Biochemist: The target is ubiquitin-conjugating enzyme E2 G2, with this sequence: MAALKRLMAEHRQLMRNPPEALVAGPKTDDNYFEWDALIMGPEATPFEYGVFKCSLTFPKDYPMSPPKMRFLSDIFHPNIYADGRVCISILHPPGDDPMGYESAIERWSPVQNVEKILISVMSMLAEPNCESAANVDAAKLWRDNREQFLLRAKCSVKASLNL

The starting design is an 85-residue minibinder: MKKEKKKKLIRKIMPLLMKLAFRYKSKTLYKMISRFNFSAIKGESNTDIAEEVLKELKKIASSSGNSEDIKKLKKLFKEYSIDVN

Modelled complex:
């Protein structure tokens, strides 16, 4: 099964060469299509000291289609829906562009992988993309009232630490 | 050890703690991570938490599991003059 072999290989690579501040793997050993991840909040951001638990759900045709990714604790961020779903360009294939990513950055393709997704999410936490907001209130505060954004975003850290 | 050195050590060990807590599904390590990060937010000392972490990691190392990450942690503590033996 091509998807399963690919996911097992990605897990082995993450275990051998773990990226700093990130960890991910299957939730259970008998289902590689459901992963958990931990993401350390980037330094010098309102998310600093947060440890964010996330889930990834992989399609049966992985890596042809991207996984879906969700933050499991409440987080206030322009590119994360209120229910935790992550909305960034790497998770969207070309031609399926409901968020208007056509002028933006790297989209999903089969050469992408879990490590690149997690690195992109780390980048998103430090530098929101307010042009394609999943959370309009967070995007407005980021642009128009940064001080209030920082206060609301810092609440995300405490919510994340109910590990 | 000086306060600044302890802060540097804590920043270095947190990624390893996350990895170990995740790999071993350790509720105890997850609670210690939360305590570390809450203490850092409040600007409080983490020395007692670091000692508890080392005690828990020794238990994990002696019972089973992958010791490579634990070796990295021990080396970091020795570089900062923390006795882990």
């Amino acid at each position: 099964m091509a998807a399963l072999k690919r996911l097992m290989a990605e897990h082995r690579q993450l275990m051998r060469n773990p990226p700093e501040a990130l960890v991910a793997g299957p939730k259970t050993d008998d289902n590689y299509f459901e992963w958990d991840a931990l993401i350390m909040g980037p330094e010098a951001t309102p998310f600093e000291y947060g440890v964010f638990k996330c889930s990834l759900t992989f399609p049966k045709d992985y890596p042809m289609s991207p996984p879906k990714m969700r933050f499991l604790s409440d987080i206030f961020h322009p590119n994360i829906y209120a229910d935790g779903r992550v909305c960034i360009s790497i998770l969207h294939p070309p031609g399926d562009d409901p968020m208007g990513y056509e002028s933006a950055i790297e989209r999903w393709s089969p050469v992408q992988n879990v490590e690149k997704i997690l690195i992109s999410v780390m980048s998103m936490l430090a530098e929101p993309n307010c042009e394609s907001a999943a959370n309009v209130d967070a995007a407005k505060l980021w642009r128009d009232n940064r001080e209030q954004f920082l206060l609301r975003a810092k609440c995300s850290v405490k919510a994340s630490l109910n590990l | 050890m000086k306060k600044e050195k302890k802060k540097k050590l804590i920043r270095k060990i947190m990624p390893l703690l996350m990895k170990l807590a995740f790999r071993y599904k350790s509720k105890t390590l997850y609670k210690m991570i939360s305590r570390f990060n809450f203490s850092a937010i409040k600007g409080e000392s983490n020395t007692d938490i670091a000692e508890e972490v080392l005690k828990e990691l020794k238990k994990i190392a002696s019972s089973s599991g992958n010791s490579e990450d634990i070796k990295k942690l021990k080396k970091l503590f020795k570089e900062y003059s923390i006795d882990v033996n």

How does it sit?

Structural biologist: Every structure and outcome here is computed, and none is measured in an assay. The binder's first helix lays Met14, Pro15, Met18 and Phe22 across the target's strands, around Val23, Leu38, Met40 and Val51. Its second helix, from Tyr30 to Ile41, meets target Leu38, Tyr49, Lys158, Leu161 and Leu163. Binder Lys25, Ser34 and Asn37 hydrogen-bond to the target's backbone. This design is our first parent sequence, the best so far, against which edits are compared.

Biochemist: Would a variant with Pro15Ile, Lys25Tyr and Tyr30Ile be preferred over the parent sequence?

Structural biologist: No, the parent is predicted to bind far better. Position 15 shifts from target Met40 to Ala21, the loop residue 25 loses its hydrogen bond to target Lys27, and Ile30 gives up the tyrosine's packing against target Leu38 and Leu163. Those losses may matter, but no edit can be blamed individually.

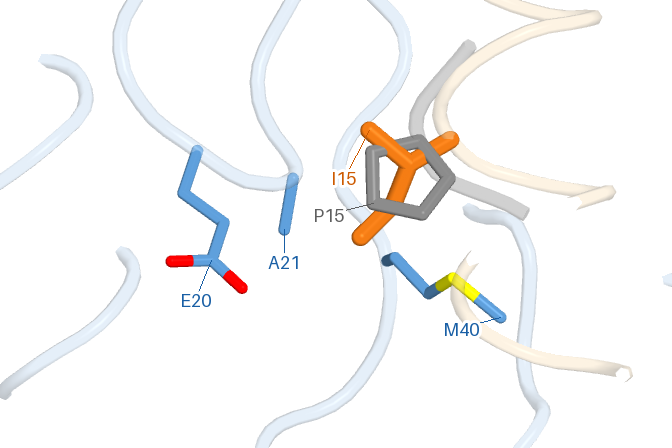
Pro15Ile beside target Glu20, Ala21 and Met40, with the old side chain gray, the new one orange and target residues blue. In every panel, a dashed line is a polar contact in that particular model; the text goes by what most predictions agree on, which may be fewer bonds.

Biochemist: What is the binding consequence of Met18Arg?

Structural biologist: Greatly reduced predicted binding. The methionine rests on target Leu38, Met40 and Val51, and with arginine no reliable placement emerges. A charge is probably costly on such a greasy patch.

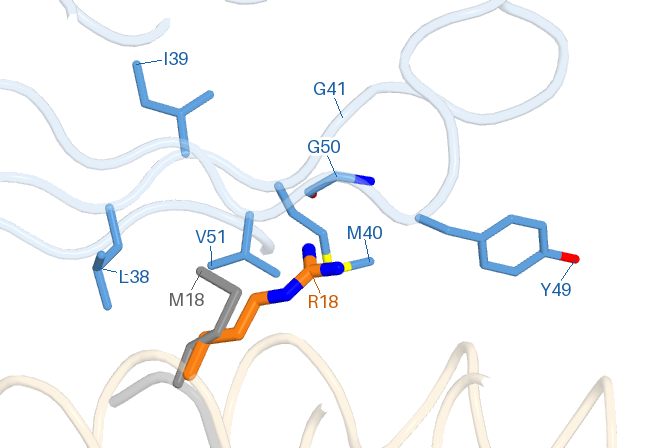
Met18Arg overlaid on the parent's pose, near target Leu38, Met40 and Val51.

Biochemist: Is Met18Ala tolerated without loss of affinity?

Structural biologist: No, predicted affinity falls sharply, and the binding position is again uncertain. Alanine is nonpolar but short, which suggests that the patch needs filling as well.

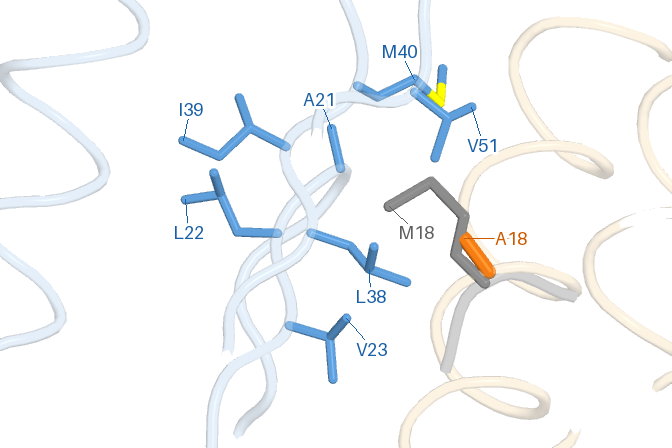
Met18Ala overlaid on the parent's pose, near target Val23, Leu38, Met40 and Val51.

Biochemist: Is a variant with Phe22Ile, Phe38Arg and Ile82Lys worse at binding?

Structural biologist: Yes, far worse in the prediction, with no dependable pose. In the parent, Phe22 covers target Val23 to Gly25, Asp36 and Leu38, while Phe38 leans on target Lys158 and Leu161. Ile82, in the binder's fourth helix, has no lasting contact. Removing both rings is a plausible cause, though the edits can't be separated.

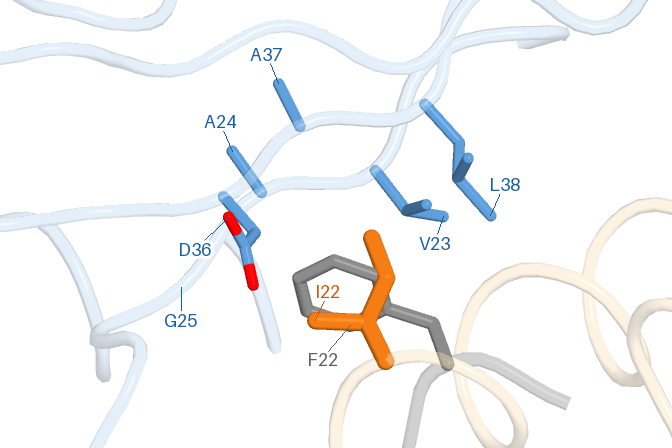
Phe22Ile with target Val23, Ala24, Gly25, Asp36 and Leu38.

Biochemist: Does Arg23Lys enhance binding?

Structural biologist: No, it greatly reduces predicted binding. Neither side chain at this first-helix position holds onto the target. Binder Tyr30 loses target Leu163 and binder Met18 gains target Val23, but that hardly explains so large a drop.

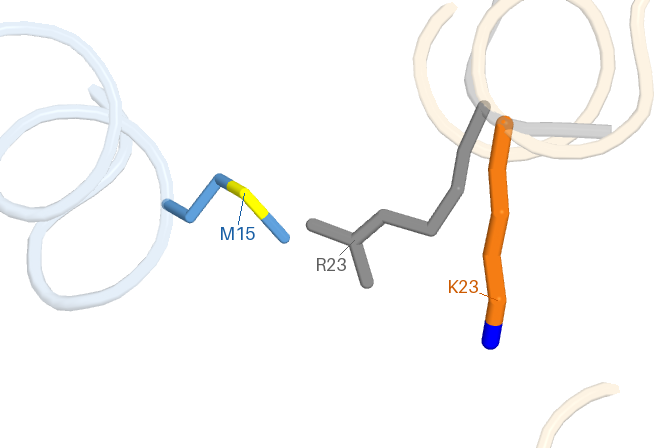
Arg23Lys with target Met15.

Biochemist: Would Tyr30Trp be favored over the parent?

Structural biologist: No, the parent is expected to bind better. Tryptophan keeps target Leu38 and Leu163 and also reaches Val51 and Lys53. The larger ring may fit less comfortably, but the contacts show no clear cause.

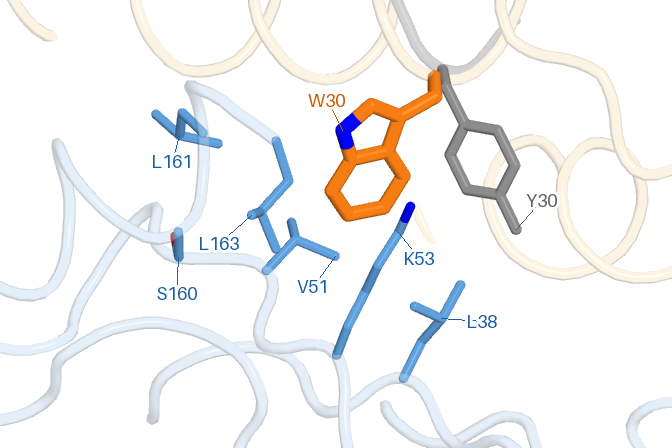
Tyr30Trp among target Leu38, Val51, Lys53 and Leu163.

Biochemist: How would you summarise the effect of Ser34Met?

Structural biologist: Much weaker modelled binding. The serine packs against target Leu161 and hydrogen-bonds to its backbone. Methionine's side chain cannot donate that bond, and the binder adopts another pose, with Met34 on target Val23 to Gly25 and Asp36. The original site probably needs something small.

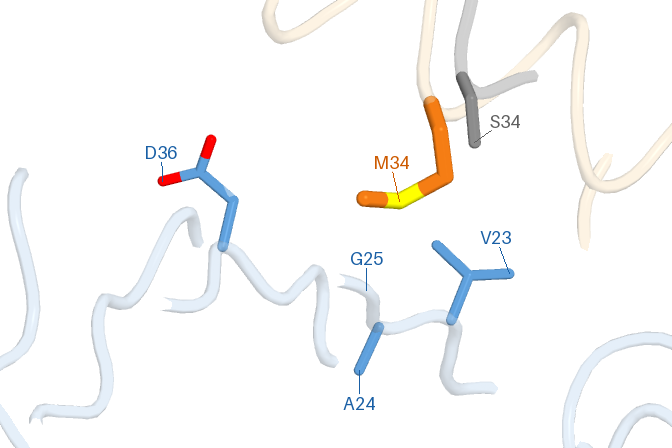
Ser34Met near target Val23, Ala24, Gly25 and Asp36, with the parent laid onto the variant's pose.

Biochemist: Can Met18Phe be made without costing affinity?

Structural biologist: No, much of the predicted affinity is lost. The ring keeps target Met40 and Val51 and adds Ala21 and Val23, but leaves Leu38. Together with arginine and alanine, this suggests that the site wants methionine's length and flexibility along with its nonpolar character.

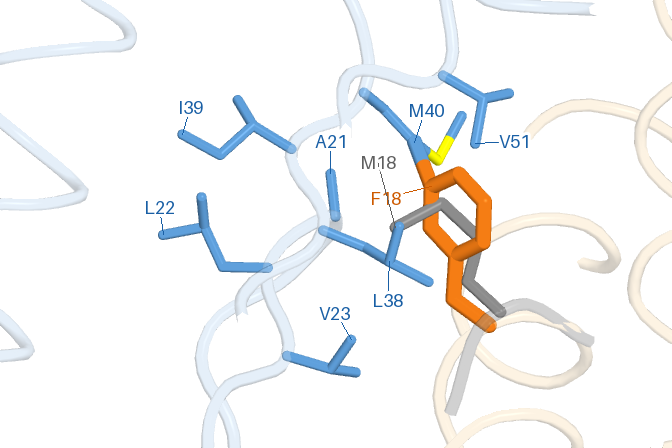
Met18Phe with target Ala21, Val23, Leu38, Met40 and Val51.

Biochemist: Is Ile41Ala worse than the parent?

Structural biologist: No, they're predicted to be comparable, and the parent stays. Alanine still touches target Tyr49, while the binder's first helix picks up target Glu20, Ala21 and Leu22. Isoleucine's bulk seems dispensable here.

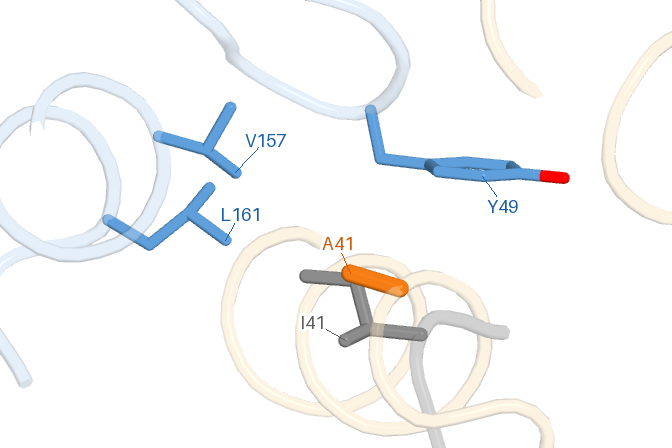
Ile41Ala near target Tyr49, Val157 and Leu161.

Biochemist: Do Met18Tyr, Ser34Phe and Phe38Tyr together enhance binding?

Structural biologist: No, predicted binding drops steeply, and no pose is trustworthy. The edits alter both the contact with the target's strands and the grip around its Leu161. Positions 18 and 34 have each resisted larger residues, so crowding is plausible, but Phe38Tyr can't be judged separately.

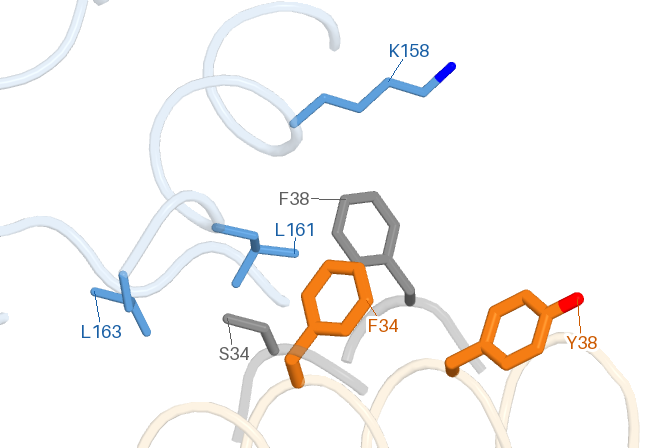
Ser34Phe and Phe38Tyr overlaid on the parent's pose, near target Lys158, Leu161 and Leu163.

Biochemist: Would Phe22Met be preferred for engaging the target?

Structural biologist: No, the parent is far ahead in predicted binding. Methionine retains most of the ring's partners, but trades target Gly25 for Ala37, and binder Tyr30 slips off target Leu163. A flat ring probably suits the shallow surface over target Ala24 and Gly25 better than a flexible chain does.

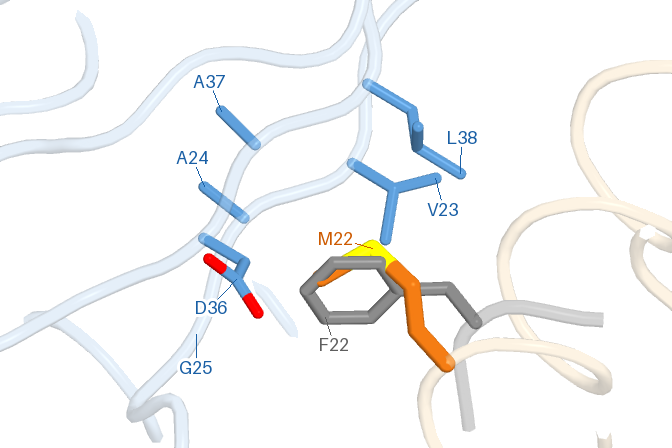
Phe22Met over target Val23, Ala24, Gly25, Asp36, Ala37 and Leu38.

Biochemist: What does Lys19Arg do to binding?

Structural biologist: It enhances predicted binding, and this variant becomes the parent sequence. Lysine only grazes target Val23, whereas arginine packs against both Pro18 and Val23 of the target. Binder Met18 also gains target Leu22 and Val23. The charge is unchanged, so the gain probably comes from arginine's reach and broad, flat tip.

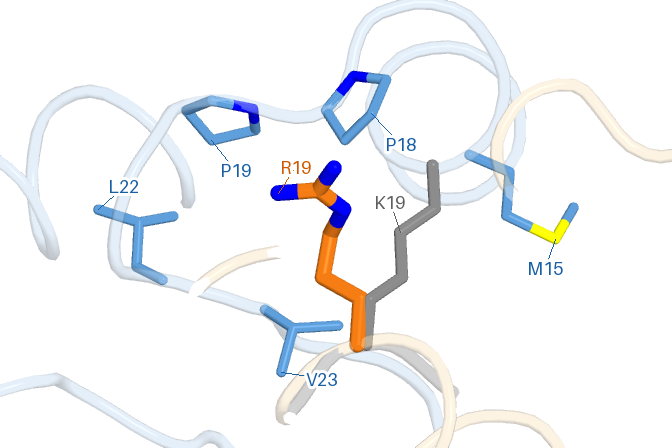
Lys19Arg beside target Pro18, Leu22 and Val23.

Biochemist: Is Asn37Tyr tolerated in this parent?

Structural biologist: No, predicted affinity is lost. Tyrosine keeps packing against target Tyr49 and Leu161 and adds Val157, but forfeits the hydrogen bond to Tyr49's backbone. Binder Tyr30 and Ser34 also lose packing. The bond and the close fit appear to be worth more than the added surface.

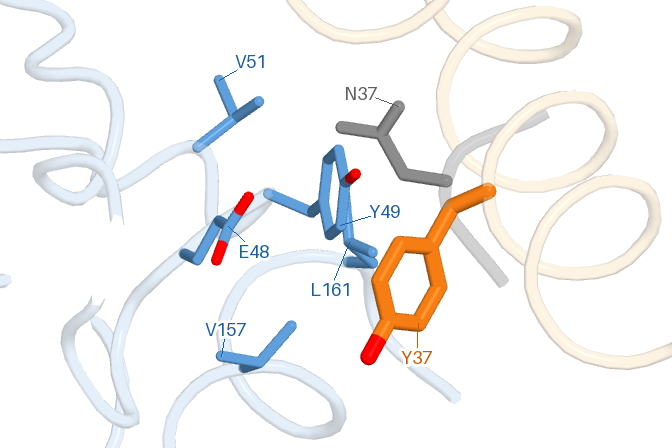
Asn37Tyr among target Tyr49, Val157 and Leu161.

Biochemist: Does Pro15Thr bind worse than the parent?

Structural biologist: Yes, worse by prediction. Threonine keeps target Glu20 and hydrogen-bonds to the backbone of target Ala21, but leaves Met40. Binder Arg11 gains target Met40 and Gly41, while binder Met18, Phe38 and Ala40 shed contacts. The new bonds apparently don't repay the lost packing.

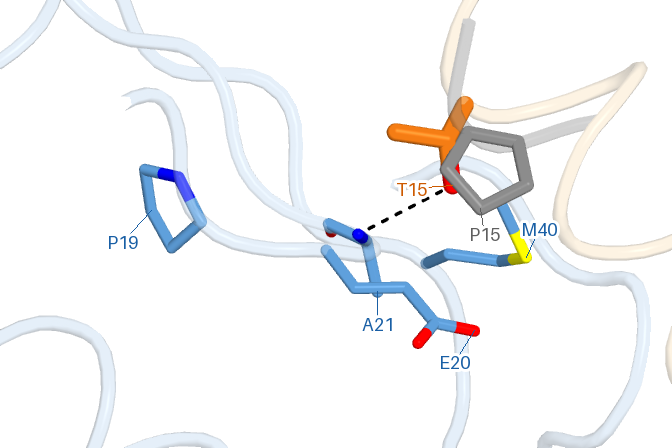
Pro15Thr near target Glu20, Ala21 and Met40.

Biochemist: Does combining Arg23Lys, Asn37Ser and Ile70Leu improve binding?

Structural biologist: No, predicted binding is essentially unaltered, so the parent stays. Serine preserves the backbone bond to target Tyr49 and the packing on Tyr49 and Leu161. Binder Lys23 and the fourth helix's Leu70 make no persistent contact. Arg23Lys was very costly alone in the earlier parent, and the contacts don't reveal why this combination escapes that.

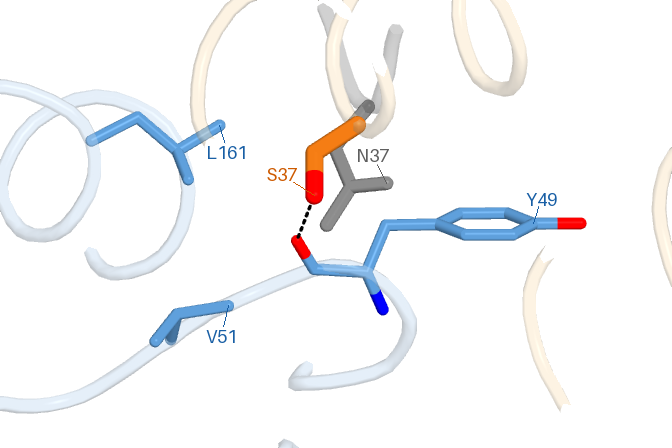
Asn37Ser with target Tyr49, Val51 and Leu161.

Biochemist: Would Ile41Leu be preferred over the parent?

Structural biologist: No, neither is predicted to bind better, and we keep isoleucine. Leucine leaves target Tyr49, keeps Val157 and adds Lys154 and Lys158 on the target's helix. As with alanine, the position seems permissive.

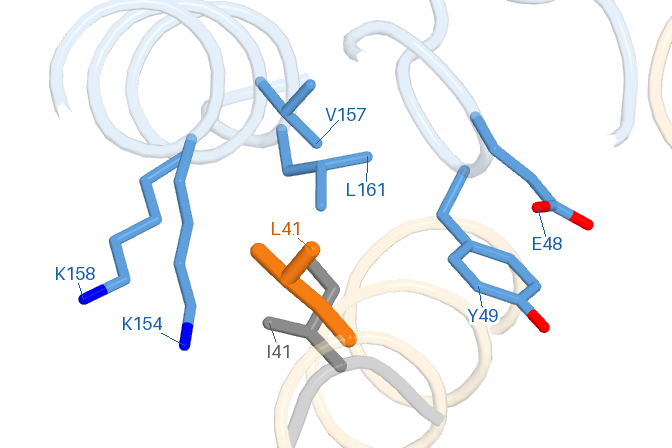
Ile41Leu near target Tyr49, Lys154, Val157 and Lys158.

Biochemist: What is the consequence of Pro15Phe, Asn37Ser and Asp83Ser together?

Structural biologist: Enhanced predicted binding, and all three pass into the parent sequence. Phe15 lies against target Glu20 and Ala21, releasing Met40. Ser37 keeps the backbone bond to target Tyr49, and binder Ser83 stays clear of the interface. Binder Arg11 packs on target Met40 and bonds to the backbone of Gly41, but it also does so in the weaker Pro15Thr variant. The ring may cover this loop well, though no round isolates its contribution.

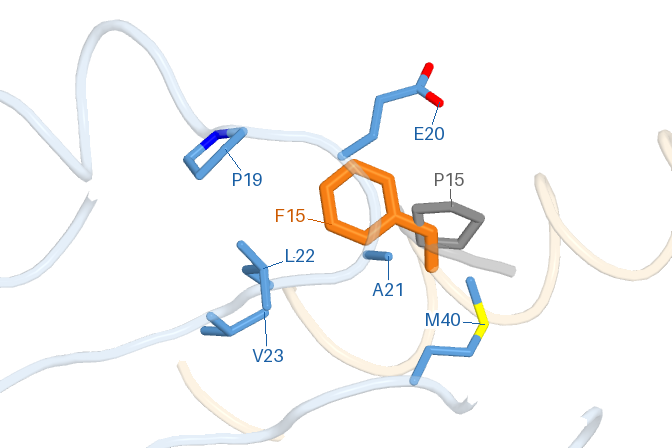
Pro15Phe beside target Glu20, Ala21 and Met40.

Biochemist: Is Lys7Arg tolerated without loss of affinity?

Structural biologist: Yes, with predicted affinity about unchanged, so the lysine stays. Either residue forms a salt bridge from the first helix to target Glu48. A further bridge, from binder Lys8 to target Glu43, brings no evident benefit.

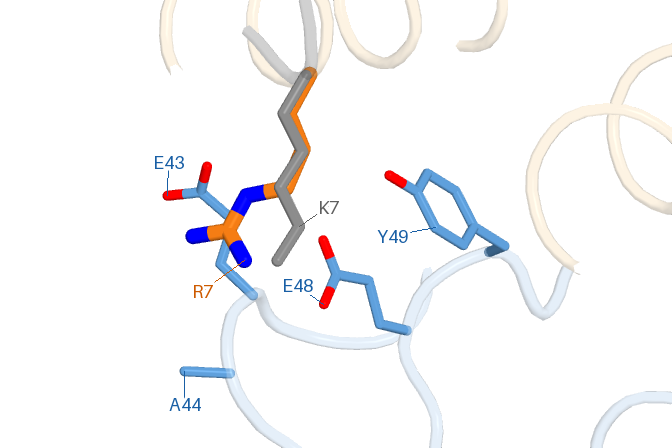
Lys7Arg near target Glu43 and Glu48.

Biochemist: Which design comes out best overall?

Structural biologist: The one carrying Pro15Phe, Lys19Arg, Asn37Ser and Asp83Ser. It has a confidently modelled interface and is predicted to bind far better than the start. Its sequence is: MKKEKKKKLIRKIMFLLMRLAFRYKSKTLYKMISRFSFSAIKGESNTDIAEEVLKELKKIASSSGNSEDIKKLKKLFKEYSISVN

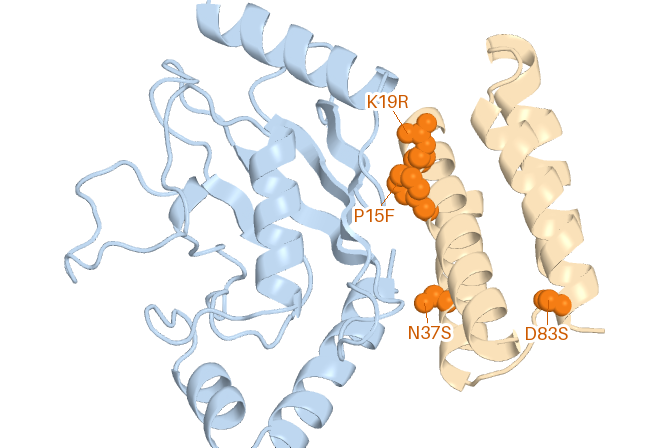
The final complex, with the target pale blue, the binder pale orange and side chains that differ from the start as orange spheres.

Biochemist: So what does this target want from a binder?

Structural biologist: The predictions favor a closely fitted nonpolar center: a flexible methionine at binder position 18 on target Leu38, Met40 and Val51, and a flat phenylalanine at 22 over target Val23 to Gly25. On the second helix they favor tyrosine over tryptophan at 30, and small hydrogen-bonding residues at 34 and 37, facing the backbone of target Leu161 and Tyr49. Binder Phe38 packs alongside, though it is never edited alone.

At the rim, they favor arginine at 19 against target Pro18 and Val23. Phenylalanine at 15 has support only in combination. Lysine and arginine serve equally at 7, opposite target Glu48, and 41 accepts alanine, leucine or isoleucine.

They argue against charge, a stub or a ring at 18, losing the ring at 22, threonine at 15, and bulk at 34 or 37. Even lysine at 23 can be costly, despite making no contact. Extra contacts alone are a poor guide, especially when they displace close packing or a backbone hydrogen bond.